# Mutating a minibinder against a Clostridiaceae ATP-cone protein

The target is an ATP-cone domain-containing protein from Clostridiaceae.

Target sequence: MEIIKKDGRIESFNEKKLSTSIENSARDNEIYLNKSDLNFLVGYIENMIKDLRKDNSKTSSYEIKGLVIEALIVNGFKNILDKYLGLNN

Starting binder sequence: GMTIEEKISKILKLKKRTSKLAAEKSEKDPLEIDELIGNAQKQLYVAVKLLEKGKNEEALKLLQSILEQYREIDKKFGFPEVDYNNIN

Predicted structure:
Amino acid sequence: MEIIKKDGRIESFNEKKLSTSIENSARDNEIYLNKSDLNFLVGYIENMIKDLRKDNSKTSSYEIKGLVIEALIVNGFKNILDKYLGLNN
Amino acid sequence: GMTIEEKISKILKLKKRTSKLAAEKSEKDPLEIDELIGNAQKQLYVAVKLLEKGKNEEALKLLQSILEQYREIDKKFGFPEVDYNNIN
């Protein structure tokens, strides 16, 4: 899975970068995410990417950000989004 | 008219539909369509925050704007028109 960045560069999808970004946003909002919650959210987002894109398709930084927003709203973690959207834009 | 929750549900269904159409249509323009969808989903979060603060009128206006943004994407990229009152 590859990611097209805002500047058009292509980068490999890194599950750990996604996990760290979500975890940092939770910490910045003073919210604890246990490992089980974090793994569930990352898996949920990866499944949404796979549902939208074929296995060897590219995604984008914009699509991943939108999927993170959706995953956090739907799964009851919307209270970490202020920091995710503010510092990671 | 539609309730606030019905509008949110329709926006999520529209996001899923439009994302799939974008993925099928062209690998050549993924950033443009994805940026438009991402912006609409950011505004969905803002609308949800407005509802939590009790600002229902502002939230309704934003939700209606988001619905129109998905309609504009359909027009711009030649996607089939949908009946937003009957989206499953």
């Amino acid at each position: 899975m590859e990611i097209i960045k805002k500047d058009g560069r292509i980068e490999s999808f890194n599950e750990k970068k996604l996990s760290t970004s979500i975890e940092n946003s939770a910490r910045d909002n003073e919210i604890y995410l246990n490992k089980s919650d974090l793994n569930f959210l990352v898996g949920y987002i990866e499944n949404m990417i796979k549902d939208l894109r074929k296995d060897n398709s590219k995604t984008s930084s914009y699509e991943i950000k939108g999927l993170v927003i959706e995953a956090l709203i739907v799964n009851g973690f919307k209270n970490i989004l202020d920091k995710y959207l503010g510092l990671n834009n | 008219g539609m309730t606030i929750e019905e509008k949110i549900s329709k926006i999520l269904k529209l996001k899923k539909r439009t994302s799939k159409l974008a993925a099928e249509k062209s690998e050549k323009d993924p950033l443009e369509i994805d940026e438009l969808i991402g912006n609409a989903q950011k505004q969905l979060y803002v609308a949800v925050k407005l509802l939590e603060k009790g600002k229902n009128e502002e939230a309704l206006k934003l939700l209606q704007s988001i619905l129109e943004q998905y309609r504009e994407i359909d027009k711009k990229f030649g996607f089939p028109e949908v009946d937003y009152n009957n989206i499953n």

All structures and binding effects described here are computed predictions, not laboratory measurements.

## A23M + G38F

Q: Is predicted binding worse or better with A23M + G38F in the binder?

A: Far better, and this mutant becomes the incumbent, the design that further mutations build on. In helix 2, G38 only grazes target Y62, whereas F38 packs against target Y62, K65, I69 and L85. In helix 1, M23 keeps alanine's contact with target R53 and adds target L52. Binder Q41 also gains target G66 and I69. The ring plausibly fills a largely hydrophobic patch, though either mutation could contribute.

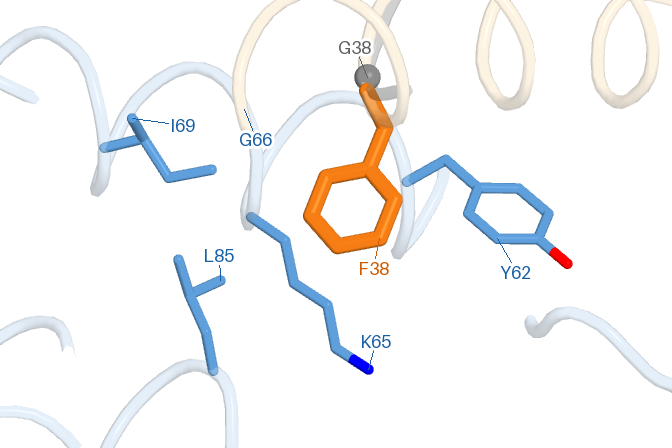
G38F, with the old side chain in gray, the new in orange, and target Y62, K65, G66, I69 and L85 in blue. Dashes in these pictures mark polar contacts in a single prediction; the description keeps to bonds found in a majority of the models.

## S19D + E35D

Q: Assume S19D + E35D is introduced. Is binding predicted to drop?

A: Yes, sharply. Binder D19 still touches target L52 but brings a negative charge near target E63, while binder D35 keeps the contact with target Y62. Repulsion at position 19 is a likely cause, although the mutations are not tested separately.

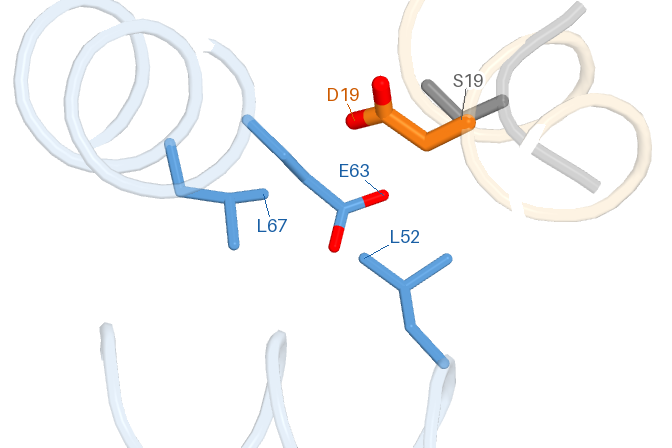
S19D with target L52, E63 and L67.

## S26D + P30F

Q: Were the binder to carry S26D + P30F, how would it fare against the incumbent?

A: Likely worse. Binder P30 only brushes target I4, while F30 lies against target I4, T59 and S60. Loop position 26 has no lasting target contact in either form. The added packing does not explain the decline.

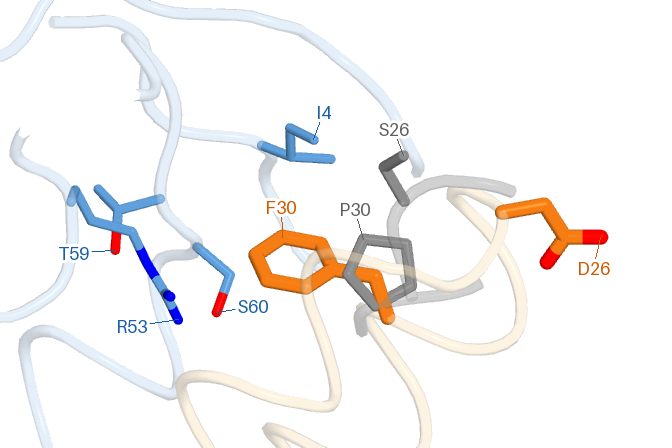
P30F and S26D with target I4, R53, T59 and S60.

## E52D

Q: Is modelled binding worse or better with E52D?

A: Better, so E52D joins the incumbent. This helix 2 residue keeps its salt bridge to target K78 but no longer packs against it. The shorter acid may hold the charge pair with less flexibility to lose.

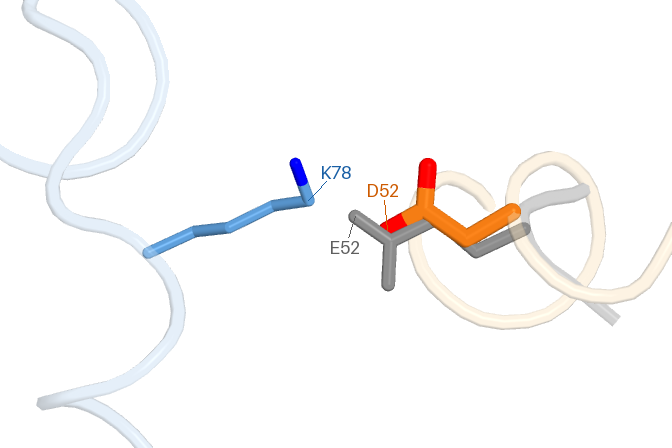
E52D with target K78.

## E35W

Q: Suppose E35W is introduced. Is binding predicted to fall?

A: No, it is predicted to stay about level, and E35 remains. Both side chains rest on target Y62, and the large indole finds no additional partner.

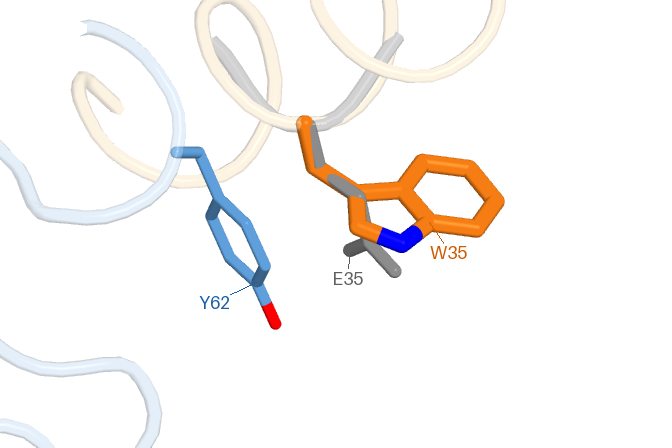
E35W with target Y62.

## Y45K

Q: How would a binder carrying Y45K compare with the incumbent?

A: Likely worse. In helix 2, Y45 packs against target K78, L81, D82, L85 and L87 and hydrogen-bonds to D82. Lysine retains only target L81, and binder K42 loses target L85. A flexible, charged chain seems a poor substitute for a ring on this leucine-rich surface.

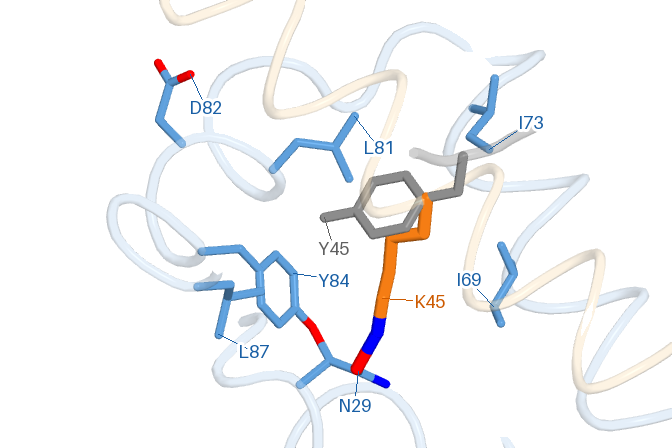
Y45K with target N29, I69, I73, L81, D82, Y84 and L87.

## M23A + I87P

Q: Is computed binding worse or better with M23A + I87P?

A: Better, and both are carried forward. Back as alanine, binder position 23 gives up target L52 and keeps target R53. Binder loop position 87 has no stable target contact before or after, so the contacts do not account for the gain. Methionine appears dispensable, which points to F38 as the source of the earlier improvement.

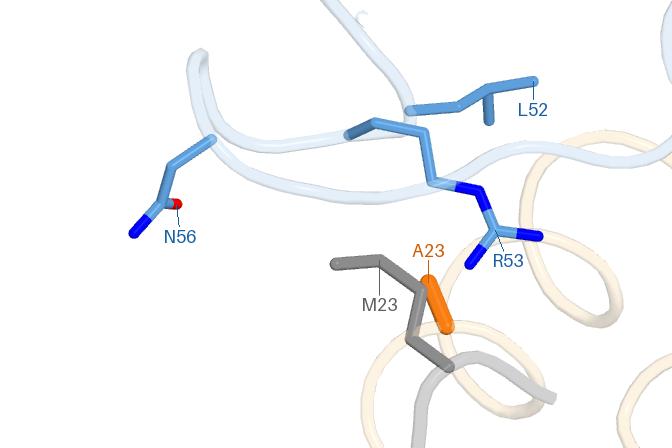
M23A with target L52, R53 and N56.

## K15H

Q: Assume K15H is introduced. Is binding predicted to weaken?

A: No, it should stay about level, and K15 is kept. In helix 1, histidine trades the salt bridge to target E70 for packing on target G66 and L67. Binder K16 switches its bridge from target D51 to E70, which may compensate.

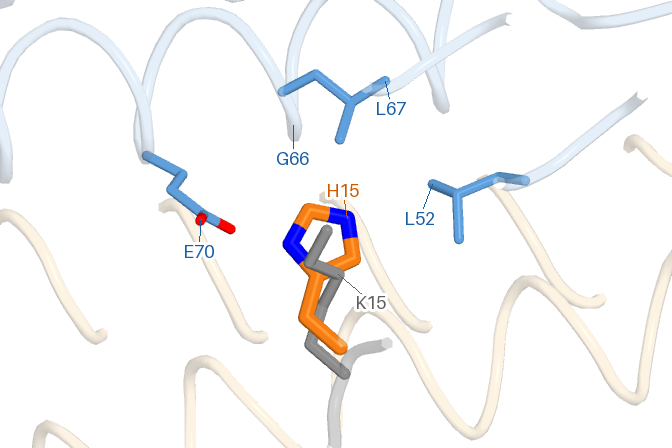
K15H with target L52, G66, L67 and E70.

## V48K

Q: Were the binder to carry V48K, how would it fare?

A: Likely worse than the incumbent. In helix 2, V48 leans on target K78, but lysine finds no steady partner, perhaps because the positive charges avoid each other. Despite some new contacts elsewhere, binder L12 loses target E70, and binder K16 and K20 lose their bridges to target D51.

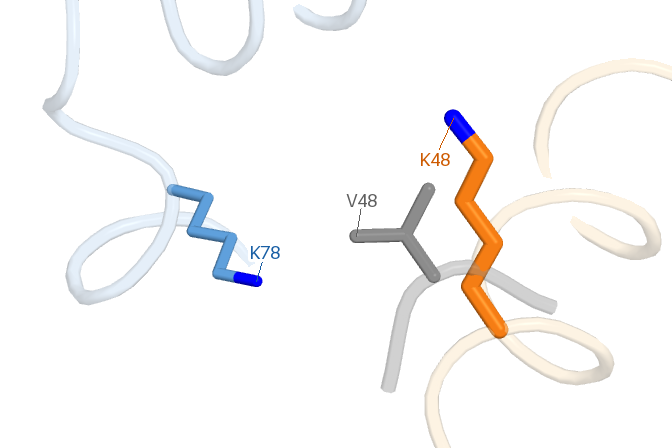
V48K with target K78.

## K15R

Q: Is predicted binding worse or better with K15R?

A: Neither; it is about unchanged, and the incumbent stands. Arginine preserves the salt bridge to target E70 and adds packing on target L67, with no evident benefit.

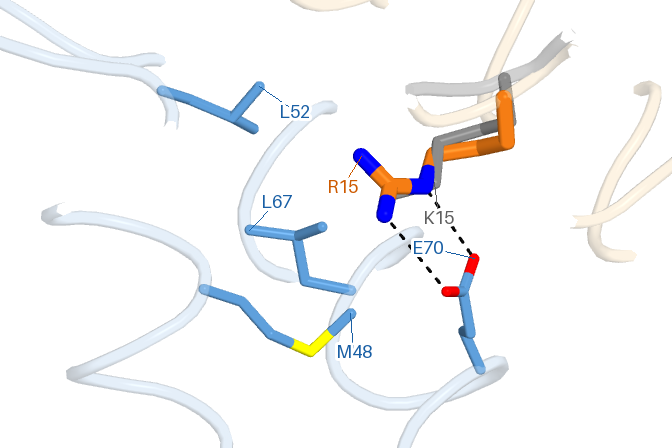
K15R with target M48, L52, L67 and E70.

## L12P + K20M

Q: Suppose L12P + K20M is introduced. Is binding predicted to drop?

A: Yes, steeply. In the incumbent, L12 touches target E70, and K20 bridges to target D51 and rests on target L52. The mutant cannot be placed reliably, so its contacts are unknown. Proline may disrupt helix 1, and methionine cannot form the salt bridge; either could matter.

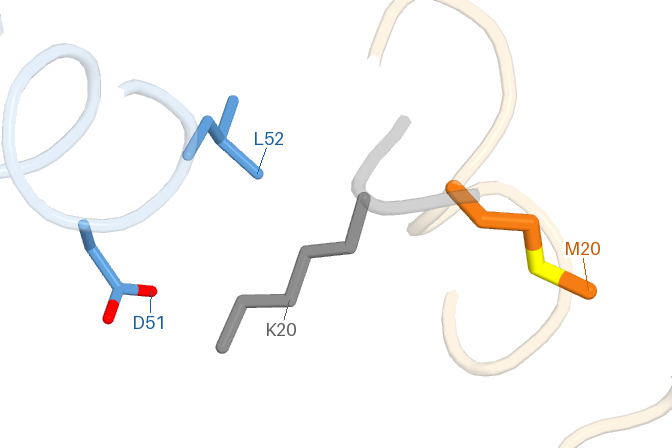
K20M laid onto the earlier design's pose, with target D51 and L52.

## S19G + L31W

Q: How would S19G + L31W fare relative to the incumbent?

A: Likely far worse. Binder W31 keeps leucine's contacts with target I4, K6 and Y62, adds target K5 and S60, and hydrogen-bonds to the I4 backbone. Binder G19 nearly loses serine's contact with target L52. Glycine may loosen helix 1, though the bulky tryptophan could also be responsible.

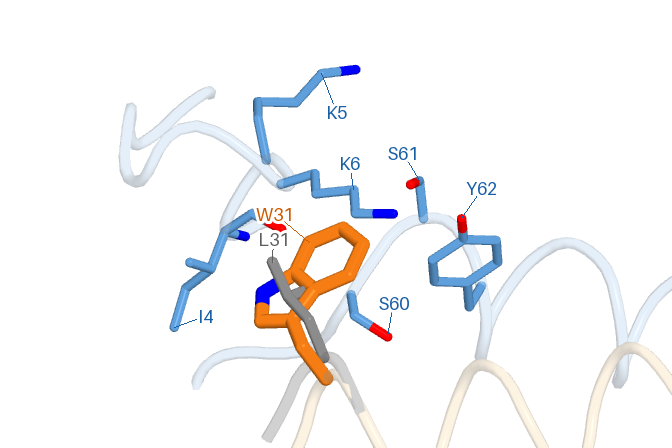
L31W with target I4, K5, K6, S60, S61 and Y62.

## K16M + Y45F

Q: Is modelled binding worse or better with K16M + Y45F?

A: Worse. Binder M16 exchanges a salt bridge to target D51 for packing on target L52. Binder F45 keeps tyrosine's packing partners but, lacking the hydroxyl, loses the hydrogen bonds to the side chain and backbone of target D82. Either polar loss could explain the result.

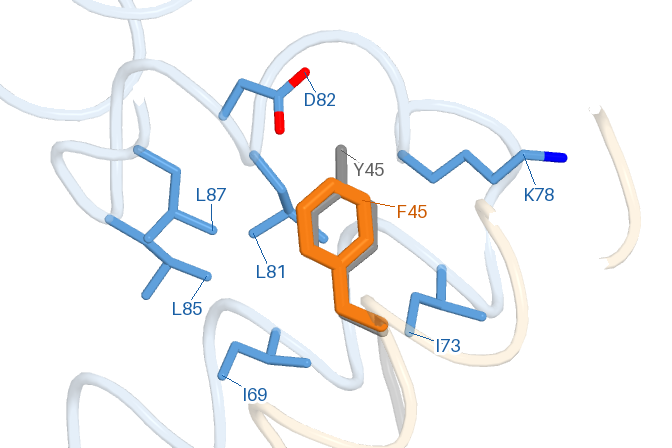
Y45F with target I69, I73, K78, L81, D82, L85 and L87.

## Y45W + V48T

Q: Assume Y45W + V48T is introduced. Is binding predicted to fall?

A: Yes, it is predicted to fall. Binder W45 loses target K78 and L87 and the hydrogen bonds to target D82, while binder Q41 loses target G66 and I69. Binder T48 stays against target K78 and adds a hydrogen bond through its own backbone. The larger ring may fit less well, but its effect is not isolated.

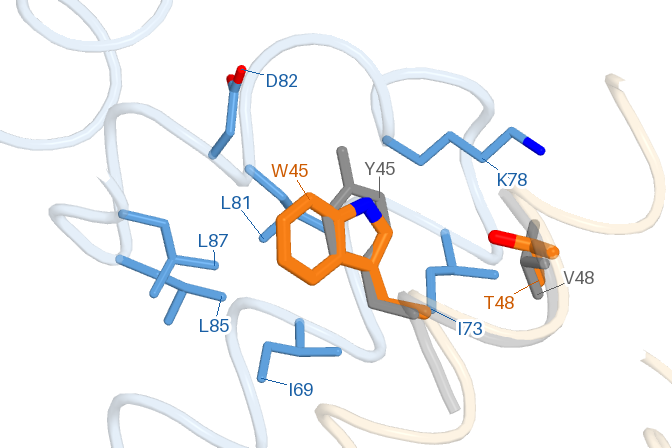
Y45W and V48T with target I69, I73, K78, L81, D82, L85 and L87.

## A23S + Y45V

Q: Were the binder to carry A23S + Y45V, how would it compare?

A: Likely worse than the incumbent. Binder S23 keeps target R53 and adds a hydrogen bond to the backbone of target L52. Binder V45 touches target I69, L81 and L85 but loses K78, D82 and L87. Valine probably lacks the reach and polar tip that suit this site, though serine may contribute.

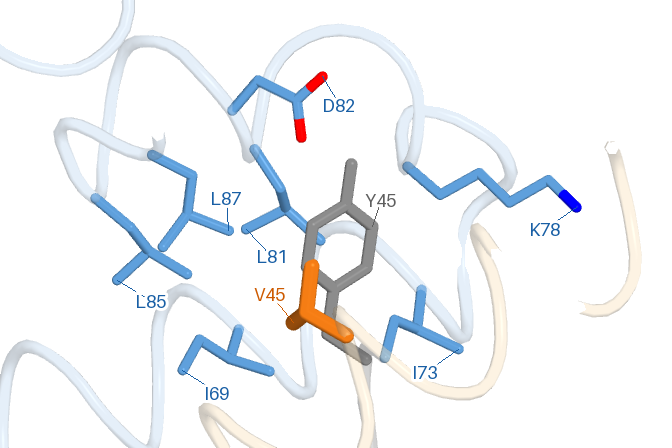
Y45V with target I69, I73, K78, L81, D82, L85 and L87.

## D34N

Q: Is computed binding worse or better with D34N?

A: Worse. In helix 2, asparagine keeps the hydrogen bond to target S60 and removes a like charge near target E63, but forfeits the salt bridge to target R53. That bridge apparently outweighs the repulsion.

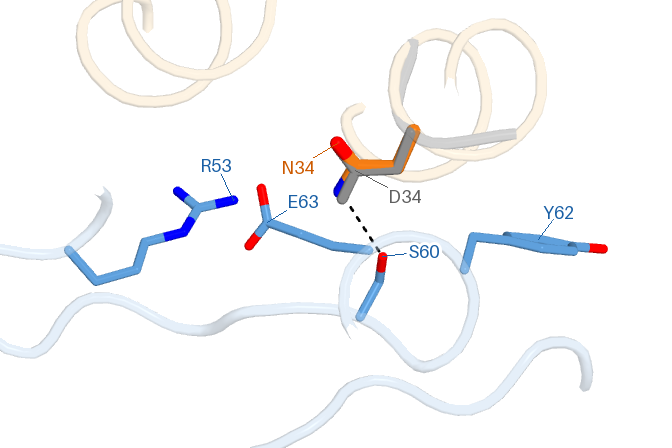
D34N with target R53, S60, Y62 and E63.

## K15R + L60S

Q: Suppose K15R + L60S is introduced. Is binding predicted to drop?

A: No, it is predicted to hold roughly steady, and neither mutation is kept. Binder R15 again bridges to target E70 and touches target L67. Binder position 60, in helix 3, makes no lasting target contact as leucine or serine.

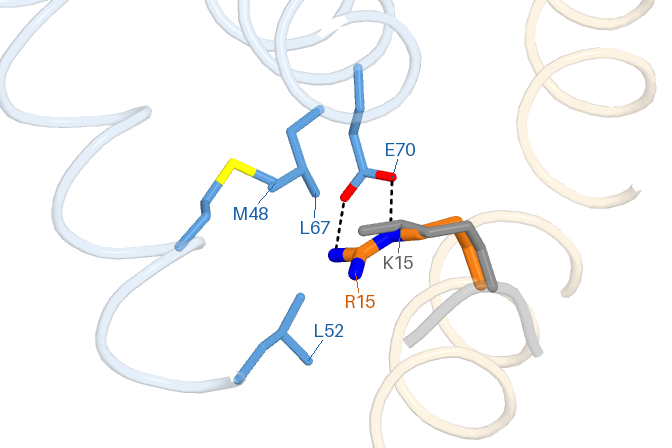
K15R with target M48, L52, L67 and E70.

## A23S + Q41S

Q: How would a binder with A23S + Q41S fare?

A: Likely on par with the incumbent, which stays. Binder S23 again hydrogen-bonds to the backbone of target L52. The shorter S41 keeps target I69 but loses target G66, which binder K15 picks up. These shifts may be minor or may cancel.

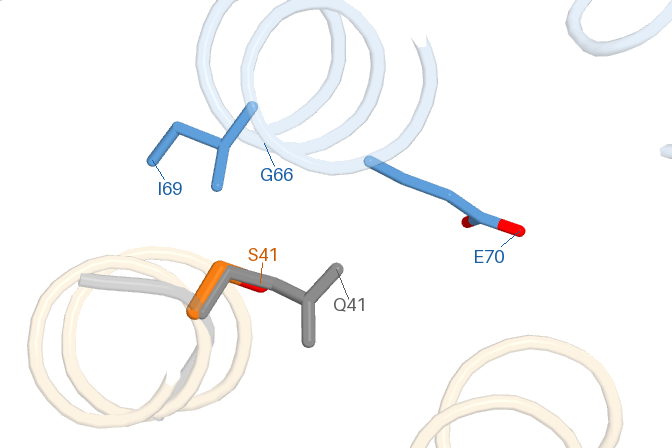
Q41S with target G66, I69 and E70.

## K15R + V46I

Q: Is predicted binding worse or better with K15R + V46I?

A: Neither; it is about the same, so the incumbent remains. Binder R15 holds target E70 and adds target L67, while binder K16 loses its bridge to target D51. Neither valine nor isoleucine at position 46 engages the target steadily.

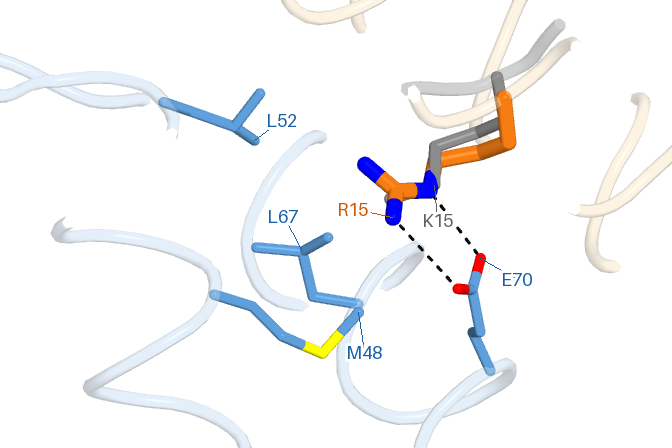
K15R with target M48, L52, L67 and E70.

## The best design: G38F + E52D + I87P

The last incumbent is predicted to bind far better than the starting design, and its interface is modelled with confidence.

Final sequence: GMTIEEKISKILKLKKRTSKLAAEKSEKDPLEIDELIFNAQKQLYVAVKLLDKGKNEEALKLLQSILEQYREIDKKFGFPEVDYNNPN

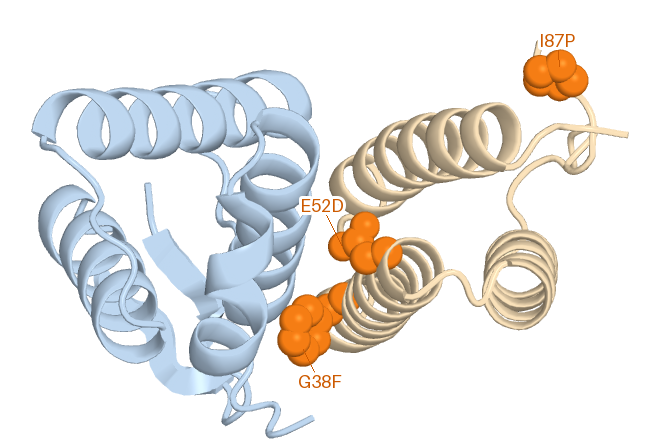
The final complex, with the target in pale blue, the binder in pale orange and the G38F, E52D and I87P side chains as orange spheres.

## What this target wants from a binder

The predictions favor aromatic anchors on binder helix 2: phenylalanine at 38 against target Y62, K65, I69 and L85, and tyrosine at 45, which covers the target's leucines and hydrogen-bonds to its D82. Every mutant replacing Y45 fares worse, though only Y45K is tested alone.

Around these anchors, they favor an acid at binder position 34 for target R53, and valine at 48 and aspartate at 52 for target K78. Lysines on binder helix 1 pair with target D51 and E70. Binder position 15 also accepts arginine or histidine, position 35 accepts tryptophan, and alanine suffices at 23.

The predictions disfavor lysine at binder positions 45 and 48 and loss of the charge at 34. Paired mutations also caution against aspartate or glycine at 19 and proline within helix 1. Extra contacts alone are a poor guide: mutants with large rings at 30 or 31 touch more of the target there, yet are predicted to bind less well.